Designing a minibinder for a Chitinophaga lipocalin-like protein

The target is a lipocalin-like protein from Chitinophaga.

Target sequence: MKRLLVLLIMFTGFVNVTHGQQEASDSIAILGEWNIFGVQAEMYSQQDGILLEKRSTDPRVEDGQLKMGIPQHIRFTEDSCFLGGREAIAGGYDLIRGGLLRVKQVINSRIPAIMKTYQYVLAPGVLTLTLPSVYYQDTGRGEAVKVVYQCQYKRN

Starting binder sequence: GVKVKLKLRHSEEVEIDGKKYRKKAYSVKAPLDISEEKLIDVIEEALKEIKKLFPNITEENVTVFYLGDSLQVQVLILRQ

This is the structural model for those sequences.
């Protein structure tokens, strides 16, 4: 346990030091078309942070996945991000230090534009987005939970 | 009109880009089979309630997304 904690702290520190340079490189590497190929959901106890459940799902089949705001395809240009799926969304975006992707979401002319912040990890040909965490009371378990979705995309 | 109730689900301190915030997550009931028009009505009303709670909130500090039968509205309140 102590060795795992020390390793996590060292990794976090290394990542923080290089993020500014990585964002500049990532701003070029992220450009283009990305298609979803994997979704993983992890449920954690809000009280003690313990992982309660983990599942993988087919991103192409679940209407609930689309309603959770999981984009099926993403297109980045130099100034715009187009999030495809049931709710196609286009807007500006920023890559922020700490591995954050912030997207301005224009849903409808009746409501103000809304910002979504994802965690991102960009590797050759693979983009991984972590969606905003969802918090609710799980009736079956009788406890407050946090659910984290990670979505994996392939270029083109 | 449409009435919504915000239910606080989570509150934590976070740091984003060197600034400290209080992050609060609220839920609003929205059935899985809700129509797009009704969902927009619910979102609009939820944002009005958020503005009552946080009059100085700006669009860049509000996140809205939909999970299962629950609409999530999360706000970042700047700390000093």

Every structure and binding outcome described here comes from computation rather than experiment.

What happens when the starting binder receives Tyr66→Lys and Leu67→Trp, side by side on its third strand?

Result: Predicted affinity increases greatly, and this variant becomes the current lead. Leu67 rests against the target's Val134 and Tyr149. Tryptophan keeps both, reaches target Lys67, Met68 and Tyr136, and hydrogen-bonds to Tyr149. Binder position 66 only grazes the target with either residue. The broad indole ring probably covers this largely hydrophobic patch better, although the two changes are not tested separately.

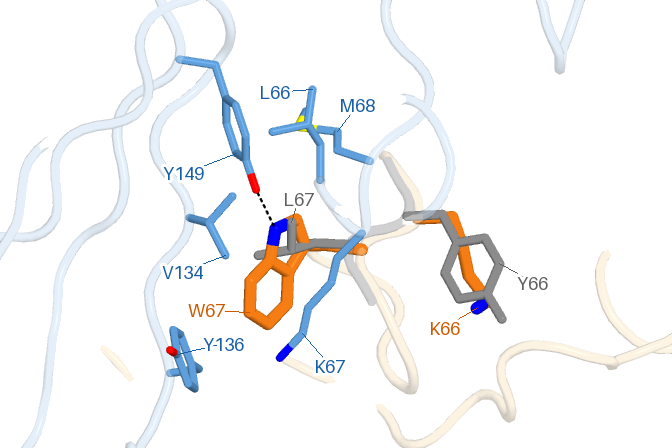
Leu67→Trp and Tyr66→Lys near target Met68, Val134, Tyr136 and Tyr149, with old side chains in gray, new ones in orange and target residues in blue. In every panel, a dashed line is a polar contact in that particular model; the text follows the consensus of the predictions, so the two can differ.

How does this lead respond to Glu12→Lys on the first strand and Phe65→Gln on the third?

Result: The modelled interface deteriorates sharply. Phe65 lies against target Met68, Pro132 and Val134, whereas glutamine keeps only Pro132, adding a hydrogen bond to its backbone. Binder position 12 gives up a faint contact with target Tyr135, and binder Lys23 stops packing on that ring. One new polar bond may be poor compensation for the lost nonpolar contact.

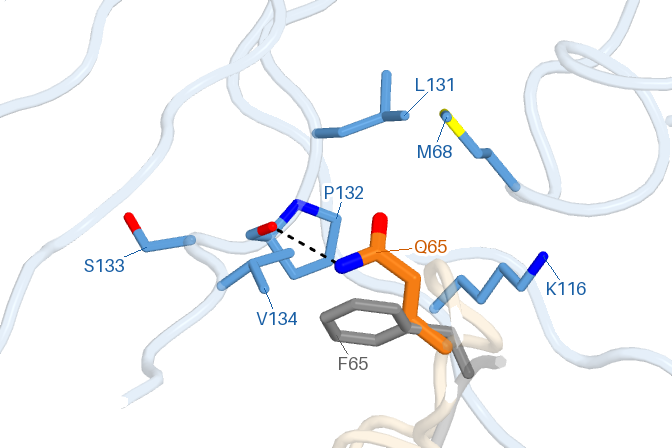
Phe65→Gln beside target Met68, Pro132 and Val134.

What follows from Lys23→Trp on the binder's second strand, together with Val62→Met on the third?

Result: Predicted affinity is lower than for the current lead. Lys23 both leans on target Tyr135 and hydrogen-bonds to it, while tryptophan retains only the packing. Methionine, like the valine it replaces, merely brushes target Met115. The missing bond is a possible cause, and neither larger side chain finds a new partner.

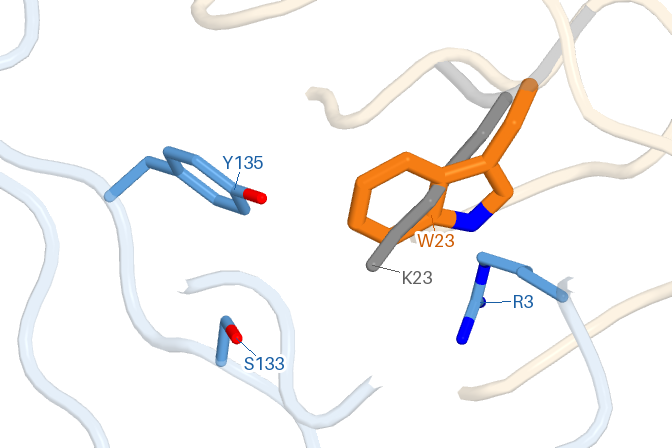
Lys23→Trp with target Ser133 and Tyr135.

How does the binder fare with Ala25→Lys on its second strand and Ile43→Thr in its first helix?

Result: The pair is expected to hurt considerably. Ile43 spans target Ile111 and Ile114, but the smaller, more polar threonine reaches only Ile111. Lys25 still meets target Tyr135, yet binder Lys23 loses its hold on that tyrosine and binder His10 loses its hydrogen bond to target Gln46. Crowding around the tyrosine and thinner hydrophobic packing could both contribute.

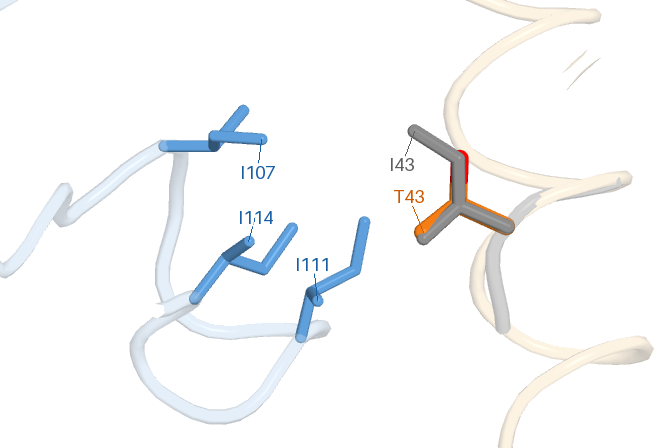
Ile43→Thr among target Ile107, Ile111 and Ile114.

What if the binder's third strand takes two methionines, through Phe65→Met and Trp67→Met?

Result: Predicted affinity decreases. Met65 keeps target Pro132 and Val134 but loses Met68. Met67 keeps target Met68, Val134 and Tyr136 but loses Lys67 and Tyr149, hydrogen bond included. New packing by binder Leu32 and Gln72 does not make up the difference, suggesting that ring shape matters here as well as hydrophobicity.

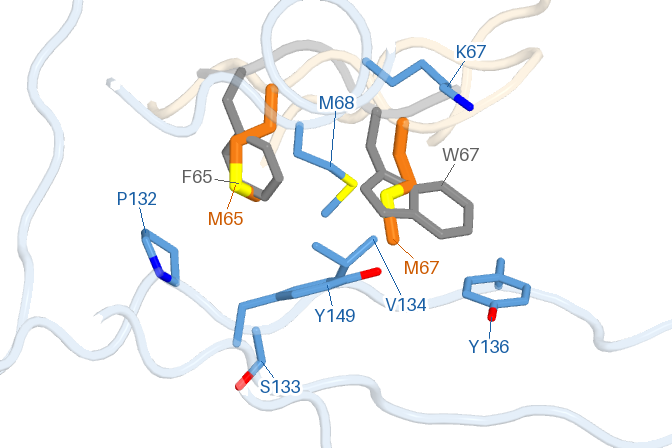
Trp67→Met and Phe65→Met near target Met68, Pro132, Val134 and Tyr149.

What is the effect of Val62→Ile and Trp67→Lys on that same strand?

Result: Predicted affinity is much lower. Of the tryptophan's partners on the target, lysine retains only Val134, while binder position 62 remains at the fringe of the interface. Elsewhere, binder Ile43 gains target Met68 and binder Lys23 stops packing on target Tyr135. A slender, charged side chain seems a poor substitute for indole on this patch.

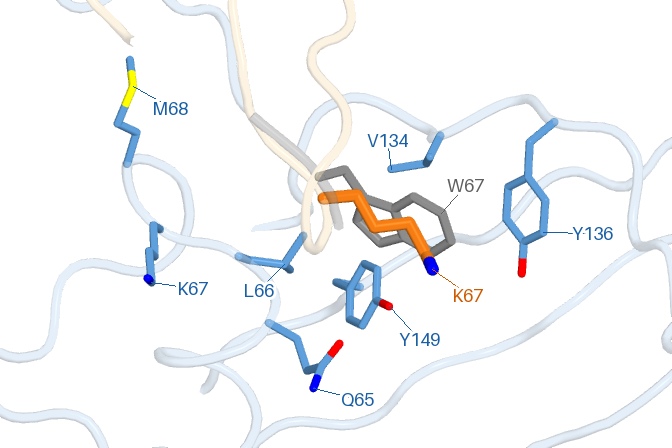
Binder Trp67→Lys facing target Val134, Tyr136 and Tyr149.

How do two changes in the binder's loops, Glu59→Gly and Gly68→Lys, affect the design?

Result: The modelled interface improves, and both changes are carried forward in the current lead. Glu59 rests on target Pro112, whereas Gly59 makes a main-chain hydrogen bond with the backbone of target Met115, as binder Val62 now does too. Lys68 gives up the glycine's backbone bond to target Lys67 and only skims the surface. Binder Ile16 gains target Leu100 and binder Trp67 gains target Val147, while the links from binder His10 to target Gln46 and from binder Lys23 to target Tyr135 lapse. Glycine's flexibility may let the backbones pair more closely, but neither change can be credited alone.

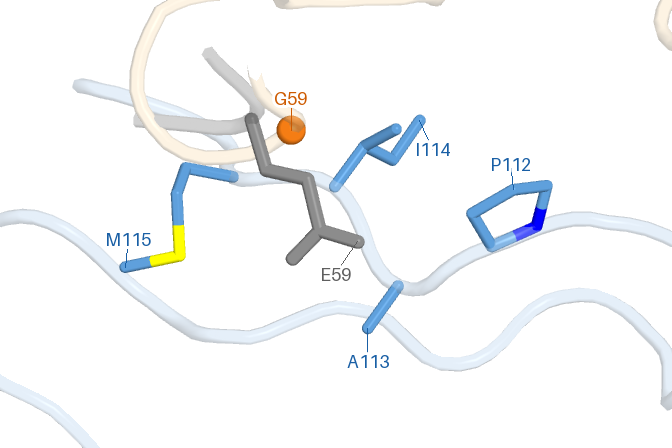
Glu59→Gly alongside target Pro112 through Met115.

What comes of giving this lead Asp17→Glu in a loop and Thr63→Ile on the third strand?

Result: Predicted affinity decreases steeply. The longer glutamate stays on target Ile96 but exchanges a salt bridge and backbone hydrogen bond with target Arg97 for a salt bridge with Arg102. Isoleucine has no hydroxyl, and loses both Thr63's bond to the backbone of target Met115 and its packing on Lys116. Either site may depend on a short, precisely placed polar group.

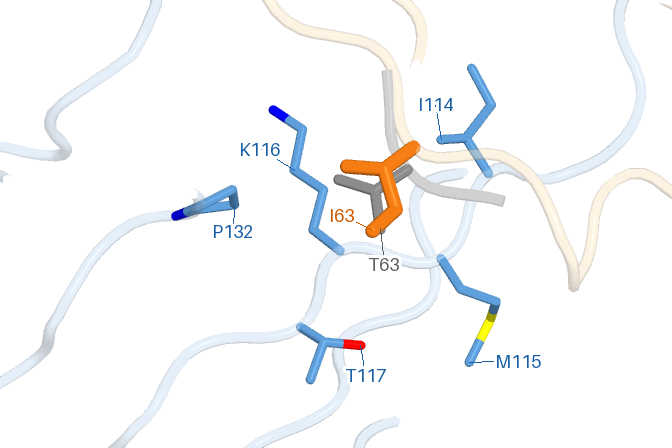
Thr63→Ile near target Met115, Lys116 and Pro132.

What about two arginines in the binder, Asp17→Arg in the loop and Gln72→Arg on the fourth strand?

Result: They are expected to hurt greatly, and the variant cannot be placed reliably on the target, so its contacts are unknown. In the current lead, Asp17 pairs with target Arg97, while Gln72 lies on target Val134 and bonds to the backbone of Tyr135. Repulsion from target Arg97 is a plausible but unconfirmed explanation.

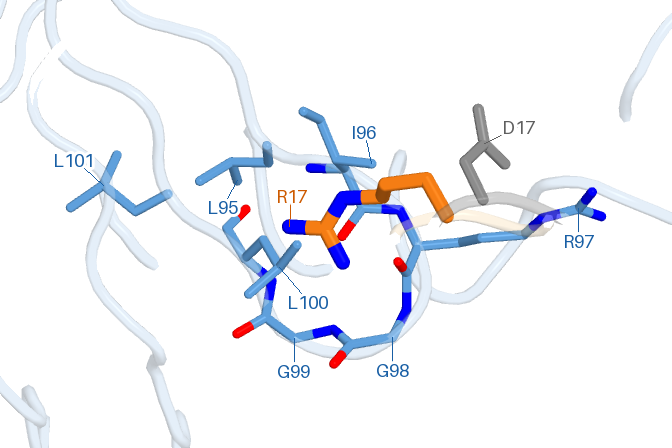
Asp17→Arg, with the variant laid onto the earlier design's pose, near target Ile96, Arg97 and Leu100.

How does a binder with Glu60→Asp in a loop and Phe65→Gly on the third strand compare?

Result: Its predicted affinity is far lower. Asp60 turns a marginal position into one with a backbone hydrogen bond to target Arg102 and a salt bridge to Lys104, and some contacts appear elsewhere. Glycine, however, leaves target Pro132 and Val134 without the phenyl ring and may also loosen the strand, which likely outweighs those gains.

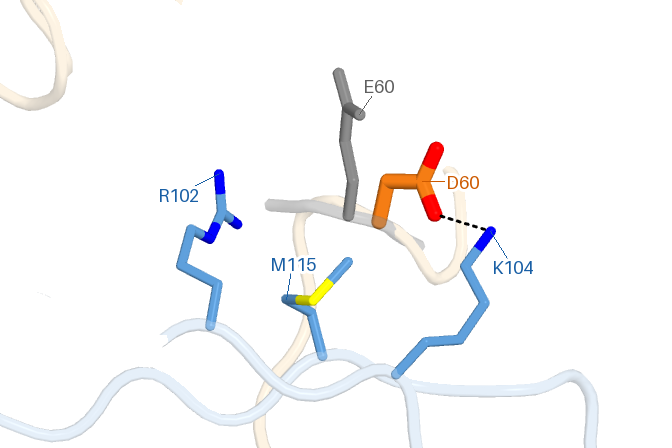
Glu60→Asp with target Arg102, Lys104 and Met115.

What do Arg9→Tyr on the binder's first strand and Lys23→Asp on its second do together?

Result: The modelled interface deteriorates markedly. Tyr9 keeps the arginine's contact with target Tyr135 and adds Tyr136, while binder position 23 hardly reaches the target before or after. Binder Trp67, meanwhile, stops packing on target Val147 and Tyr149. The added ring may unsettle the tryptophan's fit, though the charge reversal could also matter.

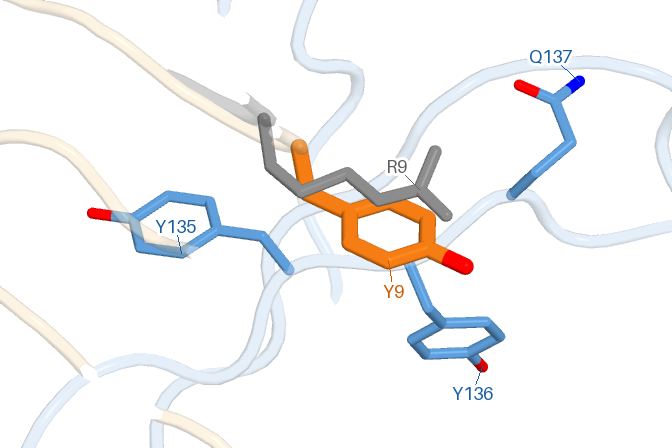
Arg9→Tyr beside target Tyr135, Tyr136 and Gln137.

What happens with the binder changes His10→Gln, on the first strand, and Lys68→Leu, in a loop?

Result: There is a large decrease in predicted affinity. Glutamine lies on target Tyr135 as histidine does, and leucine is as peripheral as lysine. Binder Trp67 loses target Val147, while binder Glu12 and Lys23 gain hydrogen bonds to target Tyr135. These small shifts do not explain the size of the drop.

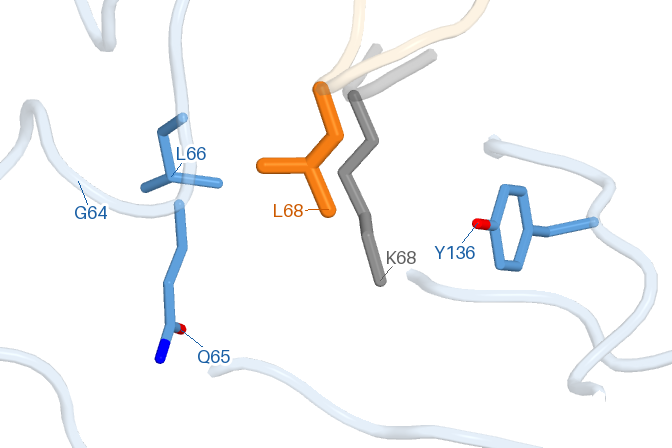
Lys68→Leu near target Gln65, Leu66 and Tyr136.

How does the binder take Gly18→Gln in a loop and Leu47→Ile in the first helix?

Result: The combination is expected to hurt. Both positions have only glancing contact with the target in either form, but the neighbouring binder Asp17 loses its salt bridge to target Arg97. Glycine may permit a loop shape that aims the aspartate at its partner.

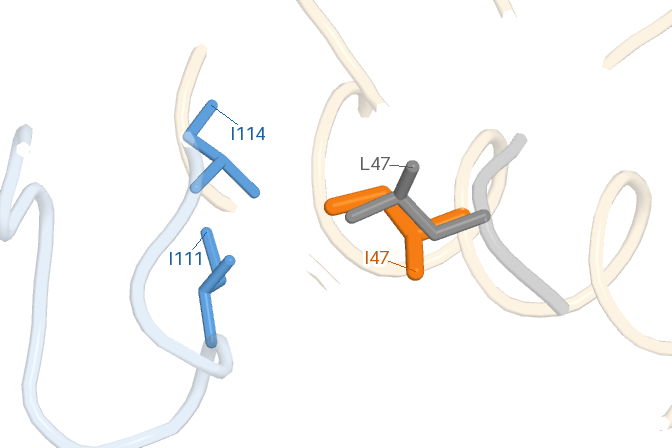
Leu47→Ile with target Ile111 and Ile114.

What if Arg9→Tyr on the binder's first strand is paired with Glu44→Tyr in its first helix?

Result: Predicted affinity is much lower than the current lead's. Tyr9 spreads across target Tyr135, Tyr136 and Gln137. Tyr44 keeps target Ile111 but loses the glutamate's packing and salt bridge with Arg110. Losing that charge pair is a reasonable explanation, although both variants containing Tyr9 fare badly, so it may share the blame.

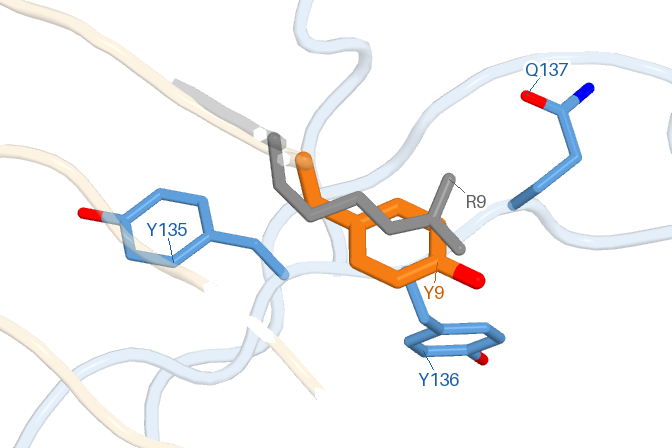
Arg9→Tyr shown against target Tyr135, Tyr136 and Gln137.

What results from Asp41→Asn in the binder's first helix and Lys66→Arg on its third strand?

Result: The modelled interface deteriorates. Neutral asparagine offers target Arg110 a hydrogen bond in place of the aspartate's salt bridge. Arg66 rests on target Lys67 just as the binder's lysine does, which points to the lost negative charge as the likelier cause.

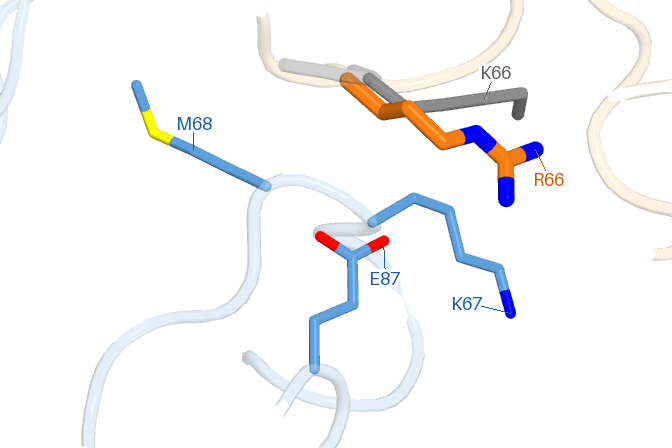
Lys66→Arg near target Lys67, Met68 and Glu87.

How do Ile34→Arg in a binder loop and Thr63→Glu on the third strand play out?

Result: Predicted affinity decreases substantially. Binder position 34 has no lasting contact with the target either way. Glu63 lies along target Met115 and Lys116 and hydrogen-bonds to both the side chain and backbone of Thr117, but the threonine's bond to the Met115 backbone is gone. That particular bond may be worth more than its replacements, or Arg34 may disturb the binder's own fold.

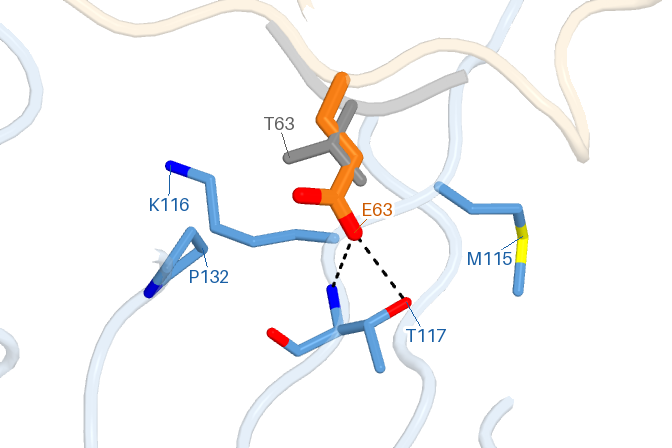
Thr63→Glu beside target Met115, Lys116 and Thr117.

What is the outcome of Phe65→Leu on the binder's third strand with Lys68→Glu in the following loop?

Result: Predicted affinity is lower. Leucine keeps target Pro132 and picks up Lys116 but no longer covers Val134. Glu68 gains packing and a backbone hydrogen bond with target Gln65, and binder His10 and Lys23 recover their earlier contacts. The decline despite these gains suggests that leucine cannot fully stand in for the aromatic ring, though the charge reversal may play a part.

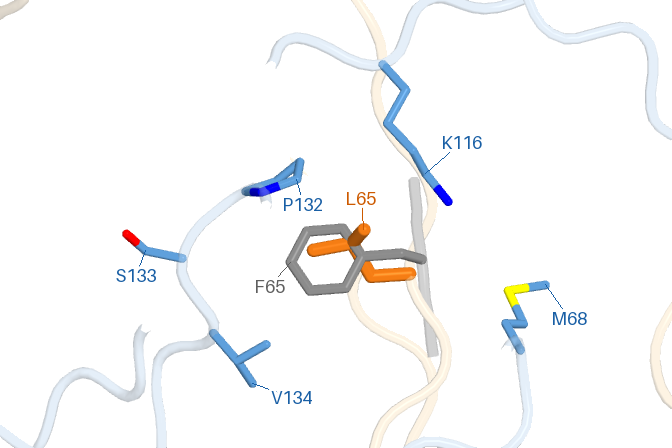
Phe65→Leu among target Lys116, Pro132 and Val134.

How does the current lead respond to Thr63→Phe on the third strand and Lys68→Asn in the loop?

Result: The modelled interface deteriorates severely. Phenylalanine touches target Met115 and Thr117 but cannot supply the threonine's hydrogen bond. Binder Val62 also loses its backbone bond to target Met115, and binder Trp67 loses target Val147. Since Asn68 remains marginal, a likely reading is that the bulky ring pushes the paired strands apart.

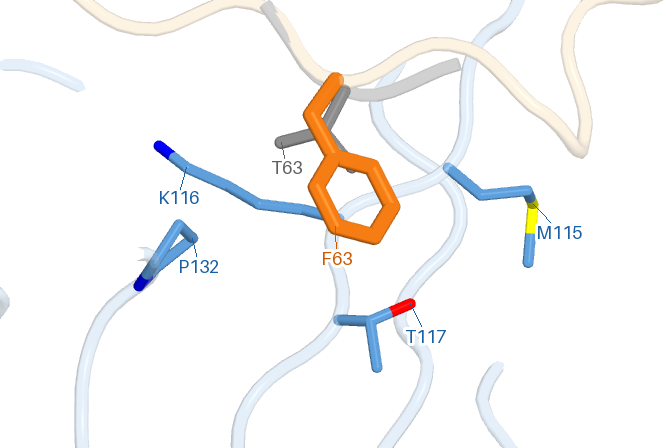
Thr63→Phe with target Met115, Lys116 and Thr117.

What happens when Gly18→Gln in the binder's loop accompanies Gln74→Ile on its fourth strand?

Result: These changes are expected to hurt. Binder position 18 again only grazes target Arg97. Isoleucine cannot reproduce the hydrogen bond from Gln74 to the backbone of target Ser133, and finds little packing in exchange. That loss may account for the outcome, even with binder Lys23 bonding to target Tyr135 again, but a cost from Gln18 cannot be excluded.

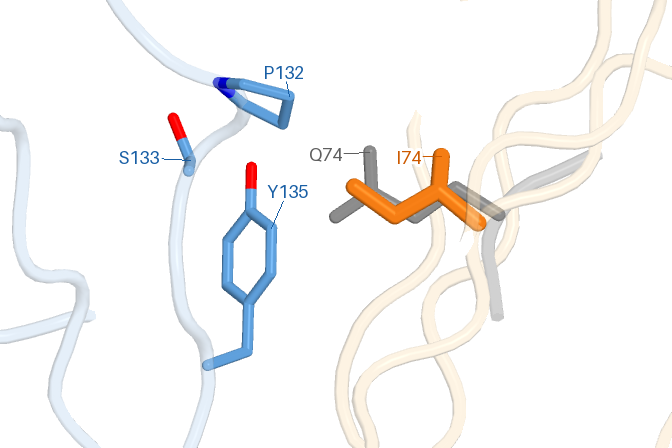
Gln74→Ile near target Pro132, Ser133 and Tyr135.

The best design overall carries Tyr66→Lys, Leu67→Trp, Glu59→Gly and Gly68→Lys, and its predicted affinity is far higher than that of the starting binder. Its interface is modelled with confidence.

Final binder sequence: GVKVKLKLRHSEEVEIDGKKYRKKAYSVKAPLDISEEKLIDVIEEALKEIKKLFPNITGENVTVFKWKDSLQVQVLILRQ

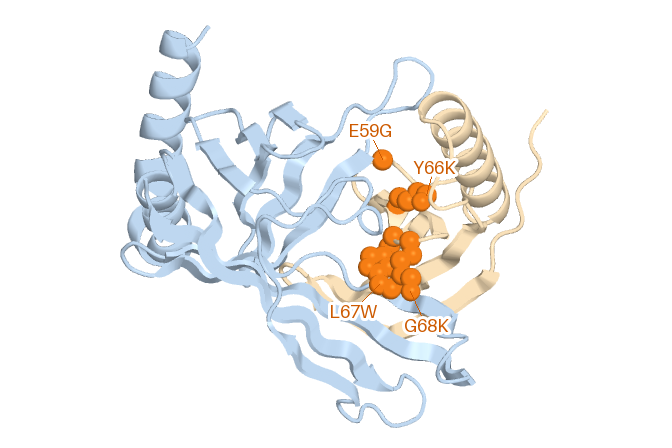
The whole final complex, with the target in pale blue, the binder in pale orange and side chains that differ from the start as orange spheres.

For this target, the predictions favor a binder built around its third strand, although every change comes in a pair and preferences at single positions are therefore inferences. Aromatic rings appear to suit two sites: binder Trp67 over target Val134, Tyr136, Val147 and Tyr149, and binder Phe65 over target Pro132 and Val134. Beside them, the backbone of target Met115 takes hydrogen bonds from the main chain of binder Gly59 and Val62 and from Thr63, where a small side chain with a hydroxyl is preferred.

Around that core, the predictions favor acidic binder residues facing the target's arginines, with Asp17 at Arg97 and Glu37, Asp41 and Glu44 at Arg110. Binder Ile43 supplies hydrophobic contact with target Ile107 and Ile111, binder Gln72 and Gln74 bond to the target backbone at Tyr135 and Ser133, and binder Arg9, His10 and the small Ala25 gather around target Tyr135.

The predictions argue against replacing the binder's rings at 65 and 67 with smaller or polar groups, enlarging Thr63, removing the negative charges that face the arginines, or giving up Gly18. They also suggest that extra contacts at the edge seldom repay a disturbance to the aromatic packing or the backbone pairing.